# Notebook: a minibinder against a Weissella aminopeptidase

The target is an aminopeptidase from Weissella, and the sequence shown may be one domain of it.

Target sequence: MTIANFDTLLAKYADVIITKGINVQKGQDVLIYAEIDQVPLTHALIAAAYAKGANKVDVEWKDSYLQKEFLNHADETTIATVPIWETVRAEYLVGRNTSRISVVSADPDALGSVNPDTVATYAKAAARAKKPIMEATMNNDLSWVVVSAASQAWAEKVFPELQGEAATDRLWSEIFKITRIGVTNDVEADWDAHIAKLTEKATWLNENNFKELRYTSPSECDPSS

Starting binder: GKSPYEEFVEEVKEIAKEIGSDSNKLLLLLFIRLAFVVSSNGKNKKKLIAEIAEFIAEYSPKPLSPEEIIKLAEKLYKAFKNAFKEYLF

Here is the predicted structure of the unmutated complex.
């Protein structure tokens, strides 16, 4: 990593995720989903969550190599079946009002070499395991956030003129730029200003643009469709 | 079939083609922008559409009318919301 002050920037990114993303409260359980190549950001998130008084921070690691090997070799019954402990875990997480952070860094084509029907079968099984969390969202306010992190595979697709560390560094630089993370700036203040701007635009859209857009779009059928 | 995330990627590629932009860069930058407005503490549909619209207006290499921008933003909002079910649940 050749980005100057990278550890400082990563810590500030983690801080805004913990405070603005899920607003961790004292005593809150937190679950982080992350690819195994995102250990530095995941450690920064763990530290930031405990600094805000989190009770238990846990990580569910993802490994695309592990997933590909499983989907290419396991029998269809195993792939289609949710082990009971995954369902029980989902129920436990709901009962604890666990806040969830999803760190997304995987190449969108990571499973491109796997049989698509097999991928779909696994996705259905995984969704069934998560059903208690989905249902509980309607009954409880479970906090969650999705954030991006730089992987080499995705960085090389976005910046095909770059390879390896150079591509990853460039992608991190774009992530920090977009998320308003700088060495000297007040990240919370900059985010507060951005949200205020979005609120103003959203209000304007309700009162003015919807009338104009309704004239130019099929949304005039909204009550019946 | 495709996962909800793969459907989101395909929608981003379609929009990138329509506006004449690079699909991989559009995908990444859009996904990053949405991460900070998609949380249980601030998930206002209109704020998400406004964030996507601001992104399209800023990123598009050619001018788009407000109507075009909002139409594209609404399509992306629907695709994005579906894609995140795997990470929320």

Structures and binding effects in these notes are inferred by computation; none of them has been observed in an experiment.

## Helix 2 and the two ends of helix 4

The first candidate carries L29I + E67H. It is expected to bind about as well as the parent, here the starting design, which therefore stays in place. Residue 29 sits on binder helix 2, and both Leu29 and Ile29 rest against target Ile178. Residue 67, on helix 4, touches target Thr216 as Glu but has no steady partner as His. The likely reason for so little change is that one greasy side chain replaces another of similar size at 29, while the contact lost at 67 was a minor one.

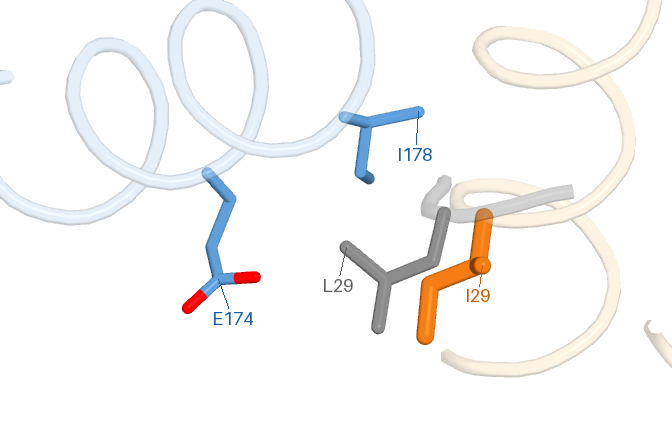
Close-up of L29I, with the old side chain in gray, the new one in orange and target residues Glu174 and Ile178 in blue. Only one of the repeated predictions is pictured each time, with dashes for its possible hydrogen bonds; the discussion ignores those that don't recur across predictions.

The next candidate carries L28A + L88M. It outperforms the parent in silico, and both swaps are carried forward. On helix 2, Leu28 lies against target Trp154, Val158 and Leu171; the smaller Ala28 keeps the first two and gives up Leu171. Near the end of helix 4, residue 88 holds its backbone hydrogen bond to target Arg100 and its contact with Trp144, and Met88 adds Thr137. The pose also shifts, bringing binder Ile32 against Trp154. Perhaps the long, flexible methionine follows the target surface more closely, but the two swaps came together and neither can claim the gain.

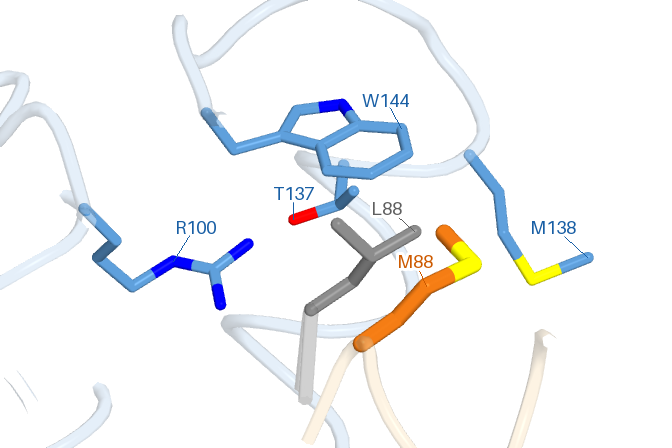
Close-up of L88M beside target residues Arg100, Thr137, Met138 and Trp144.

## The middle of helix 2

A candidate with I32N + V37F comes next. It is a far poorer predicted binder than the parent and is dropped. In the parent, binder Ile32 nestles among target Ser148, Trp154, Ile175 and Ile178. Asn32 hydrogen-bonds to the side chain and backbone of Ser148 but loses its contacts with the other three. Phe37 exchanges Val37's contact with target Trp191 for Ile195 and Leu198. A plausible reading is that hydrogen bonds to one serine do not repay the loss of greasy contact, though V37F may share the blame.

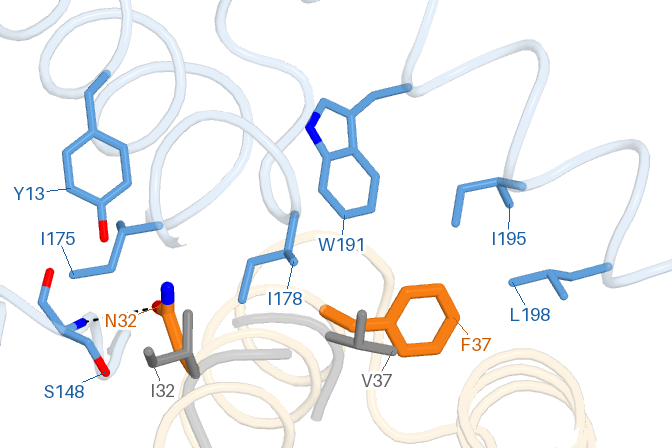
Close-up of I32N + V37F with target residues Tyr13, Ser148, Ile175, Ile178, Trp191, Ile195 and Leu198.

The following candidate carries I32L + K47E + F89I. It strongly underperforms the parent in silico, and the parent stands. In that parent, Ile32 fills its greasy site, Lys47 on helix 3 lies against target Thr199, and Phe89 at the C-terminus touches Met134 while its backbone hydrogen-bonds to Lys130. The model gives the new candidate no reliable placement on the target, so there are no new contacts to compare, and nothing shows which swap does the harm.

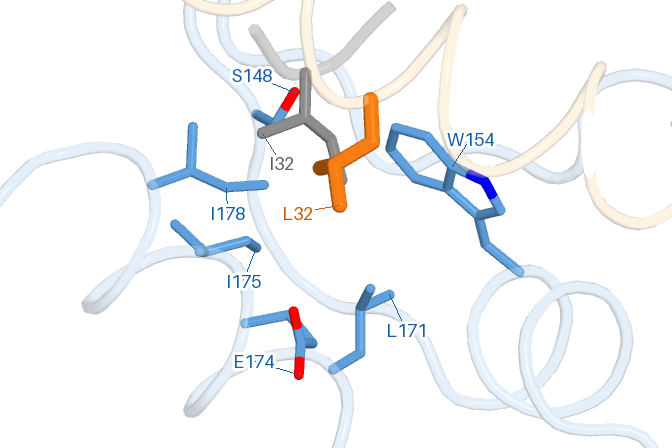
Close-up of I32L with target residues Ser148, Trp154, Leu171, Glu174, Ile175 and Ile178.

Another candidate changes position 32 alone, with I32Q. It is expected to reduce affinity severely, and the parent is kept. Gln32 still touches target Ser148, Ile175 and Ile178 and gains a hydrogen bond to Ser148, but it loses Trp154. The pose shifts as well, and binder Phe36 gives up Gly21 and Val145. With no other swap present, the predicted loss belongs to this one. The probable cause is that a polar amide is a poor match for a largely greasy site, even with a hydrogen bond available.

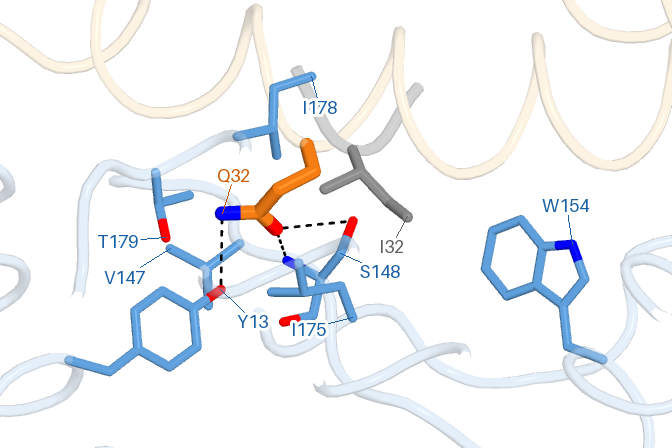
Close-up of I32Q with target residues Tyr13, Val147, Ser148, Trp154, Ile175, Ile178 and Thr179.

## The start of helix 4 and the C-terminus

Now a candidate makes a single swap at the start of helix 4, P66E. It is a better predicted binder than the parent and takes its place. Pro66 makes only marginal contact with target Leu213, whereas Glu66 lies against Trp204. Binder Ile70, one turn further along the helix, moves from Leu213 to Trp204 too. The longer side chain probably helps by reaching a broad aromatic surface that proline could not.

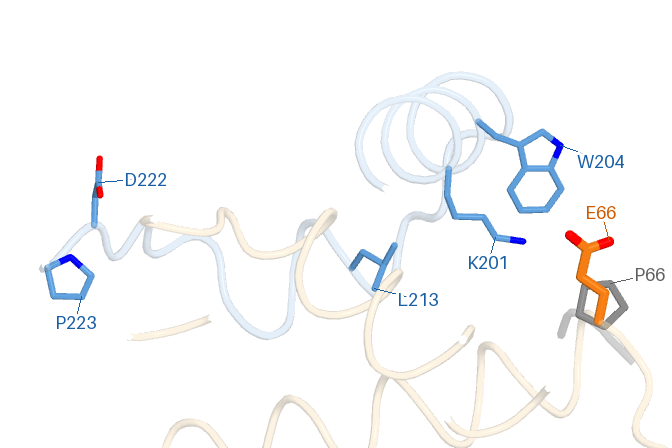
Close-up of P66E with target residues Lys201, Trp204, Leu213, Asp222 and Pro223.

The candidate after it carries F89Q alone, at the binder's last residue. Its predicted binding is level with the parent's, so the parent remains. Phe89 touches target Met134 and hydrogen-bonds to Lys130 through its backbone; Gln89 keeps Met134 but not that bond. Elsewhere, binder Phe31 gains Val146 and Ile70 loses Trp204. These small exchanges may roughly cancel, which would suggest that this end of the chain does not depend on an aromatic ring.

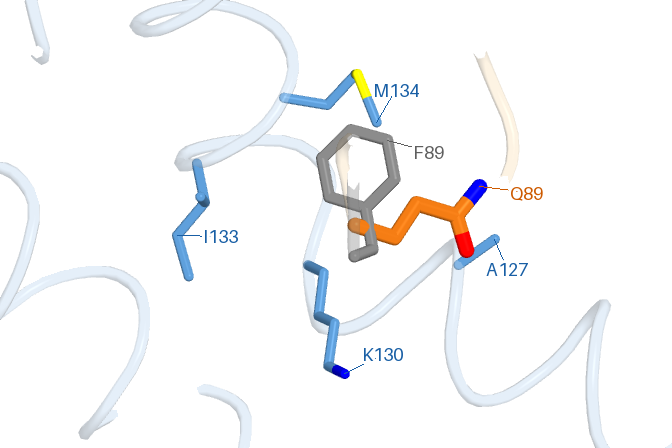
Close-up of F89Q with target residues Ala127, Lys130, Ile133 and Met134.

## Helix 2 again, with neighbors on helix 3

This candidate combines I32E + G42A + E74K. It falls far below the parent in silico and is set aside. Glu32 hydrogen-bonds to the side chain and backbone of target Ser148 and touches Ile175, Ile178 and Thr179, but loses Trp154. Residue 42, in the loop after helix 2, has no steady contact before or after. On helix 4, Lys74 loses Glu74's contact with Leu213. A negative charge placed among greasy residues is the likeliest problem, in keeping with the result for Gln32, although the other swaps are not ruled out.

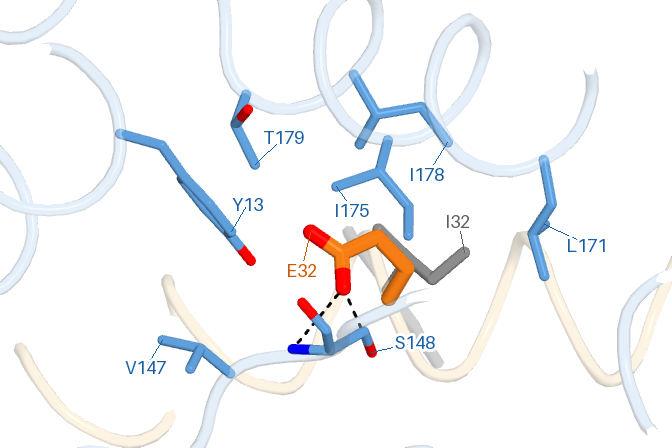
Close-up of I32E with target residues Tyr13, Val147, Ser148, Leu171, Ile175, Ile178 and Thr179.

Three swaps come together in the next candidate: L34V + F36M + A53M. It is expected to enhance affinity over the parent, and all three are carried forward. Binder residue 36 keeps target Ile17, Val147 and Trp191, along with a backbone-to-backbone hydrogen bond with Val146. Met36 adds Val16 but gives up Phe36's contacts with Gly21 and Val145. On helix 3, Met53 reaches target Leu205, which Ala53 did not. Residue 34 has no steady target contact in either form. The extra greasy contact at 53 may contribute, but the trial cannot separate the three.

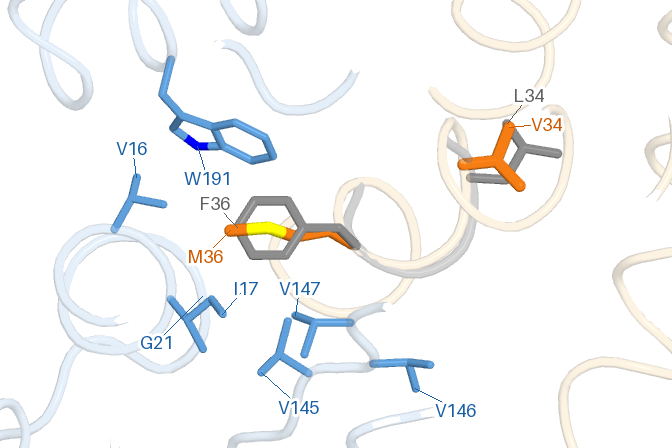
Close-up of F36M + L34V with target residues Val16, Ile17, Gly21, Val145, Val146, Val147 and Trp191.

The candidate that follows carries A28I + A35N + I49F. It underperforms the parent by a wide margin in silico, and the parent holds. Ile28 recovers the contact with target Leu171, and Phe49 on helix 3 settles against Leu205, which Ile49 only grazed. Asn35 stays against Val146, as Ala35 did. Meanwhile binder Met36 loses its backbone hydrogen bond with Val146, Phe31 loses Val146 and Ile32 loses Trp154. Those losses probably outweigh the gains, but which swap causes them is unclear.

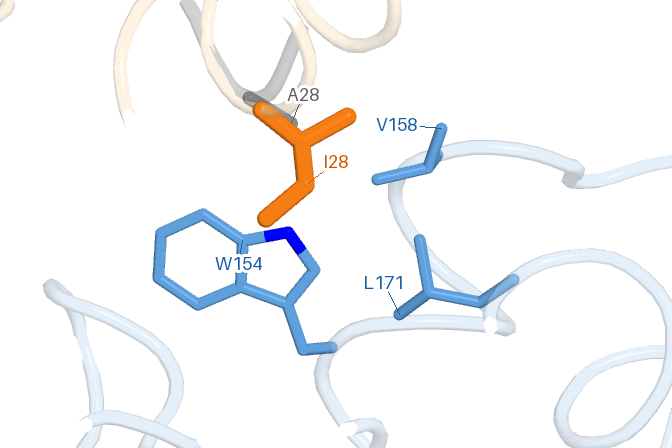
Close-up of A28I with target residues Trp154, Val158 and Leu171.

## The end of helix 2 and the C-terminus

A candidate with V38A + F89Q is tried next. It outperforms the parent in silico, and both swaps are kept. Phe89 in this parent touches target Ala127, Lys130 and Met134; Gln89 touches Tyr33 and Lys130. Residue 38, near the end of helix 2, has no steady target contact as Val or Ala, while binder Met36 gains Lys20. F89Q alone made little difference in an earlier parent, and the contacts here do not clearly explain the improvement.

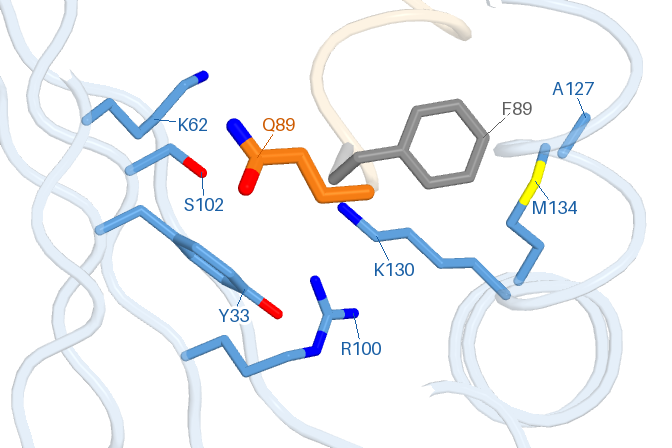
Close-up of F89Q with target residues Tyr33, Lys62, Arg100, Ser102, Ala127, Lys130 and Met134.

On the same helix, another candidate carries A35L + S39I. It is a far poorer predicted binder, and the parent is retained. Leu35 keeps Ala35's contact with target Val146 and adds Val147. Ser39 hydrogen-bonds to the backbone of Val146 and touches Trp144, Val145 and Val146; Ile39 loses that bond and lies instead against Lys20, Gly21, Val145, Val147 and Trp191. The pose shifts, and binder Phe31 loses Val146 while Ile32 loses Ser148. Added bulk probably disturbs a close fit here, though the two swaps cannot be told apart.

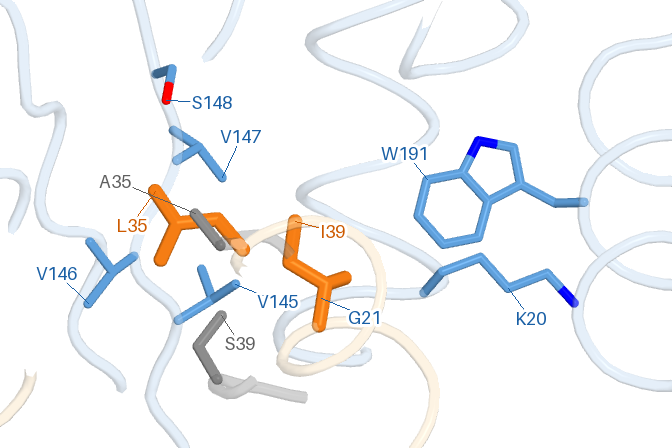
Close-up of S39I + A35L, the old binder laid onto the new pose, with target residues Lys20, Gly21, Val145, Val146, Val147, Ser148 and Trp191.

## The loop after helix 2, helix 3 and helix 4

The next candidate pairs G42Y + K47I. It is expected to improve affinity over the parent, and both swaps are carried forward. Gly42 has no steady partner, but Tyr42 lies against target Trp144. On helix 3, residue 47 touches Leu198 both as Lys and as Ile. Binder Glu54 also gains Leu198, and the backbone of Met88 gains a hydrogen bond to Thr137. New aromatic contact at 42 and a greasier partner for Leu198 are both reasonable explanations, with the credit shared.

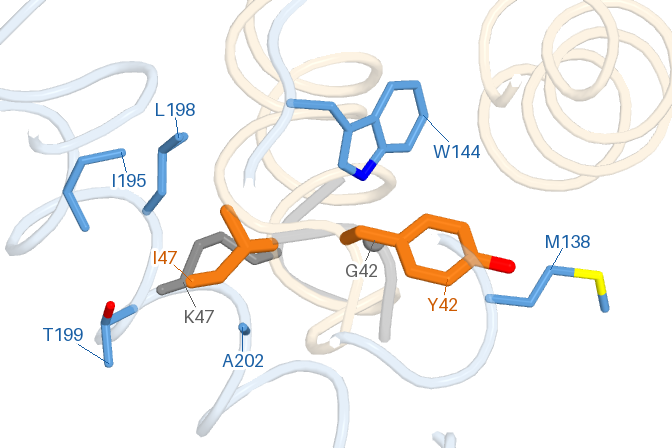
Close-up of K47I + G42Y with target residues Met138, Trp144, Ile195, Leu198, Thr199 and Ala202.

A candidate with E66D + M88D follows. It underperforms the parent in silico, plainly but not drastically, and is not adopted. Asp66 loses Glu66's contact with target Trp204. Asp88 keeps Trp144 but loses Met134, Thr137 and Met138, together with the backbone hydrogen bonds to Arg100 and Thr137. Tyr42 gains a hydrogen bond to the backbone of Thr137 and a contact with Asn140. The short, charged aspartate is probably a poor substitute for methionine at 88, but E66D may add to the loss.

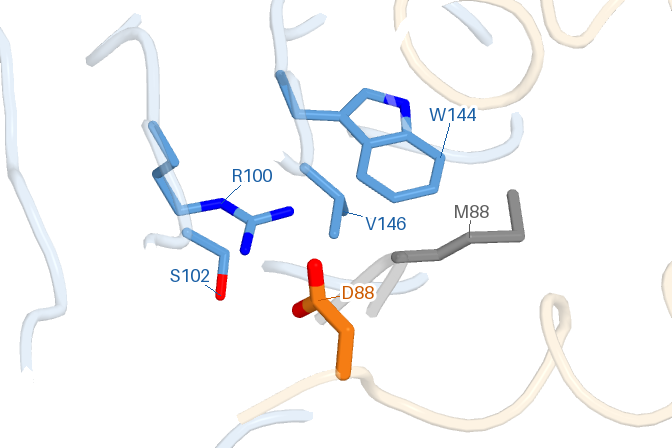
Close-up of M88D, the old binder laid onto the new pose, with target residues Arg100, Ser102, Trp144 and Val146.

Then comes a candidate with A35S + K46N. It is predicted to bind about as well as the parent, which stays. Ser35 keeps target Val146 and adds a hydrogen bond to its backbone. On helix 3, Asn46 keeps Lys46's contact with Ala202, and binder Glu66 forms a salt bridge with Lys201. The contacts suggest a gain that the ranking does not show, and they do not explain why.

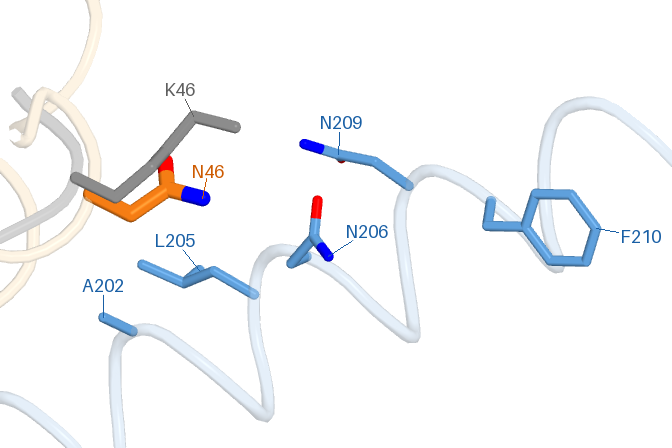
Close-up of K46N with target residues Ala202, Leu205, Asn206, Asn209 and Phe210.

## The design that stands

The overall best is the candidate that introduced G42Y + K47I, built on the swaps carried forward before it. It is predicted to be a far better binder than the starting design.

Final binder: GKSPYEEFVEEVKEIAKEIGSDSNKLLALLFIRVAMVASSNYKNKKILIAEIMEFIAEYSPKPLSEEEIIKLAEKLYKAFKNAFKEYMQ

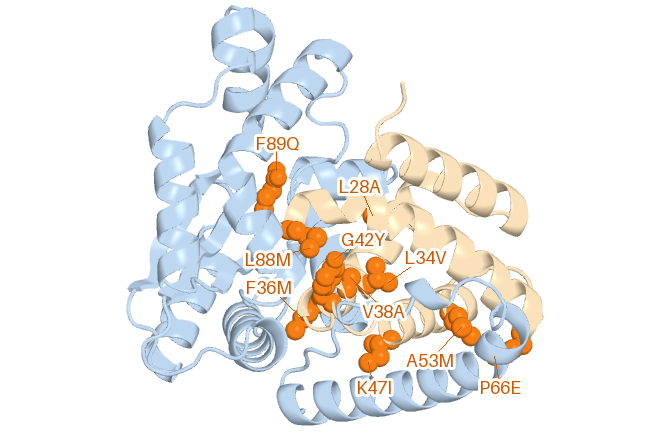
The whole final complex, with the target in pale blue, the binder in pale orange and the side chains that differ from the start as orange spheres.

## What this target wants from a binder

The predictions favor a greasy face on helix 2. Position 32 is the clearest case: Ile suits target Trp154, Ile175 and Ile178, and Gln alone is heavily penalized. Asn and Glu fare equally badly in combinations, and Leu remains unresolved. Position 36 works as Phe or Met against Ile17, Val147 and Trp191.

Close by, small residues are the safer choice. Position 35 accepts Ala or Ser, while Leu and Asn appear only in candidates that do far worse. Ser39 offers a hydrogen bond to the backbone of Val146, and its one replacement, Ile, came with a large predicted loss. Ala28 belongs to a favorable pair, though its own share is unknown.

On helix 4, Glu66 is favored for reaching Trp204, and Met88 for its greasy contacts near Trp144; Asp at both together is predicted to weaken binding. Position 89 tolerates Gln in place of Phe. Tyr42 against Trp144, Ile47 against Leu198 and Met53 against Leu205 all look useful, but each arrived with other swaps. Glu54, never varied, pairs with target Lys197, so its negative charge seems worth keeping.

What to avoid, on these predictions, is polar or charged groups at position 32 and, more tentatively, extra bulk at 35 and 39. A new hydrogen bond or contact does not by itself promise a better predicted binder.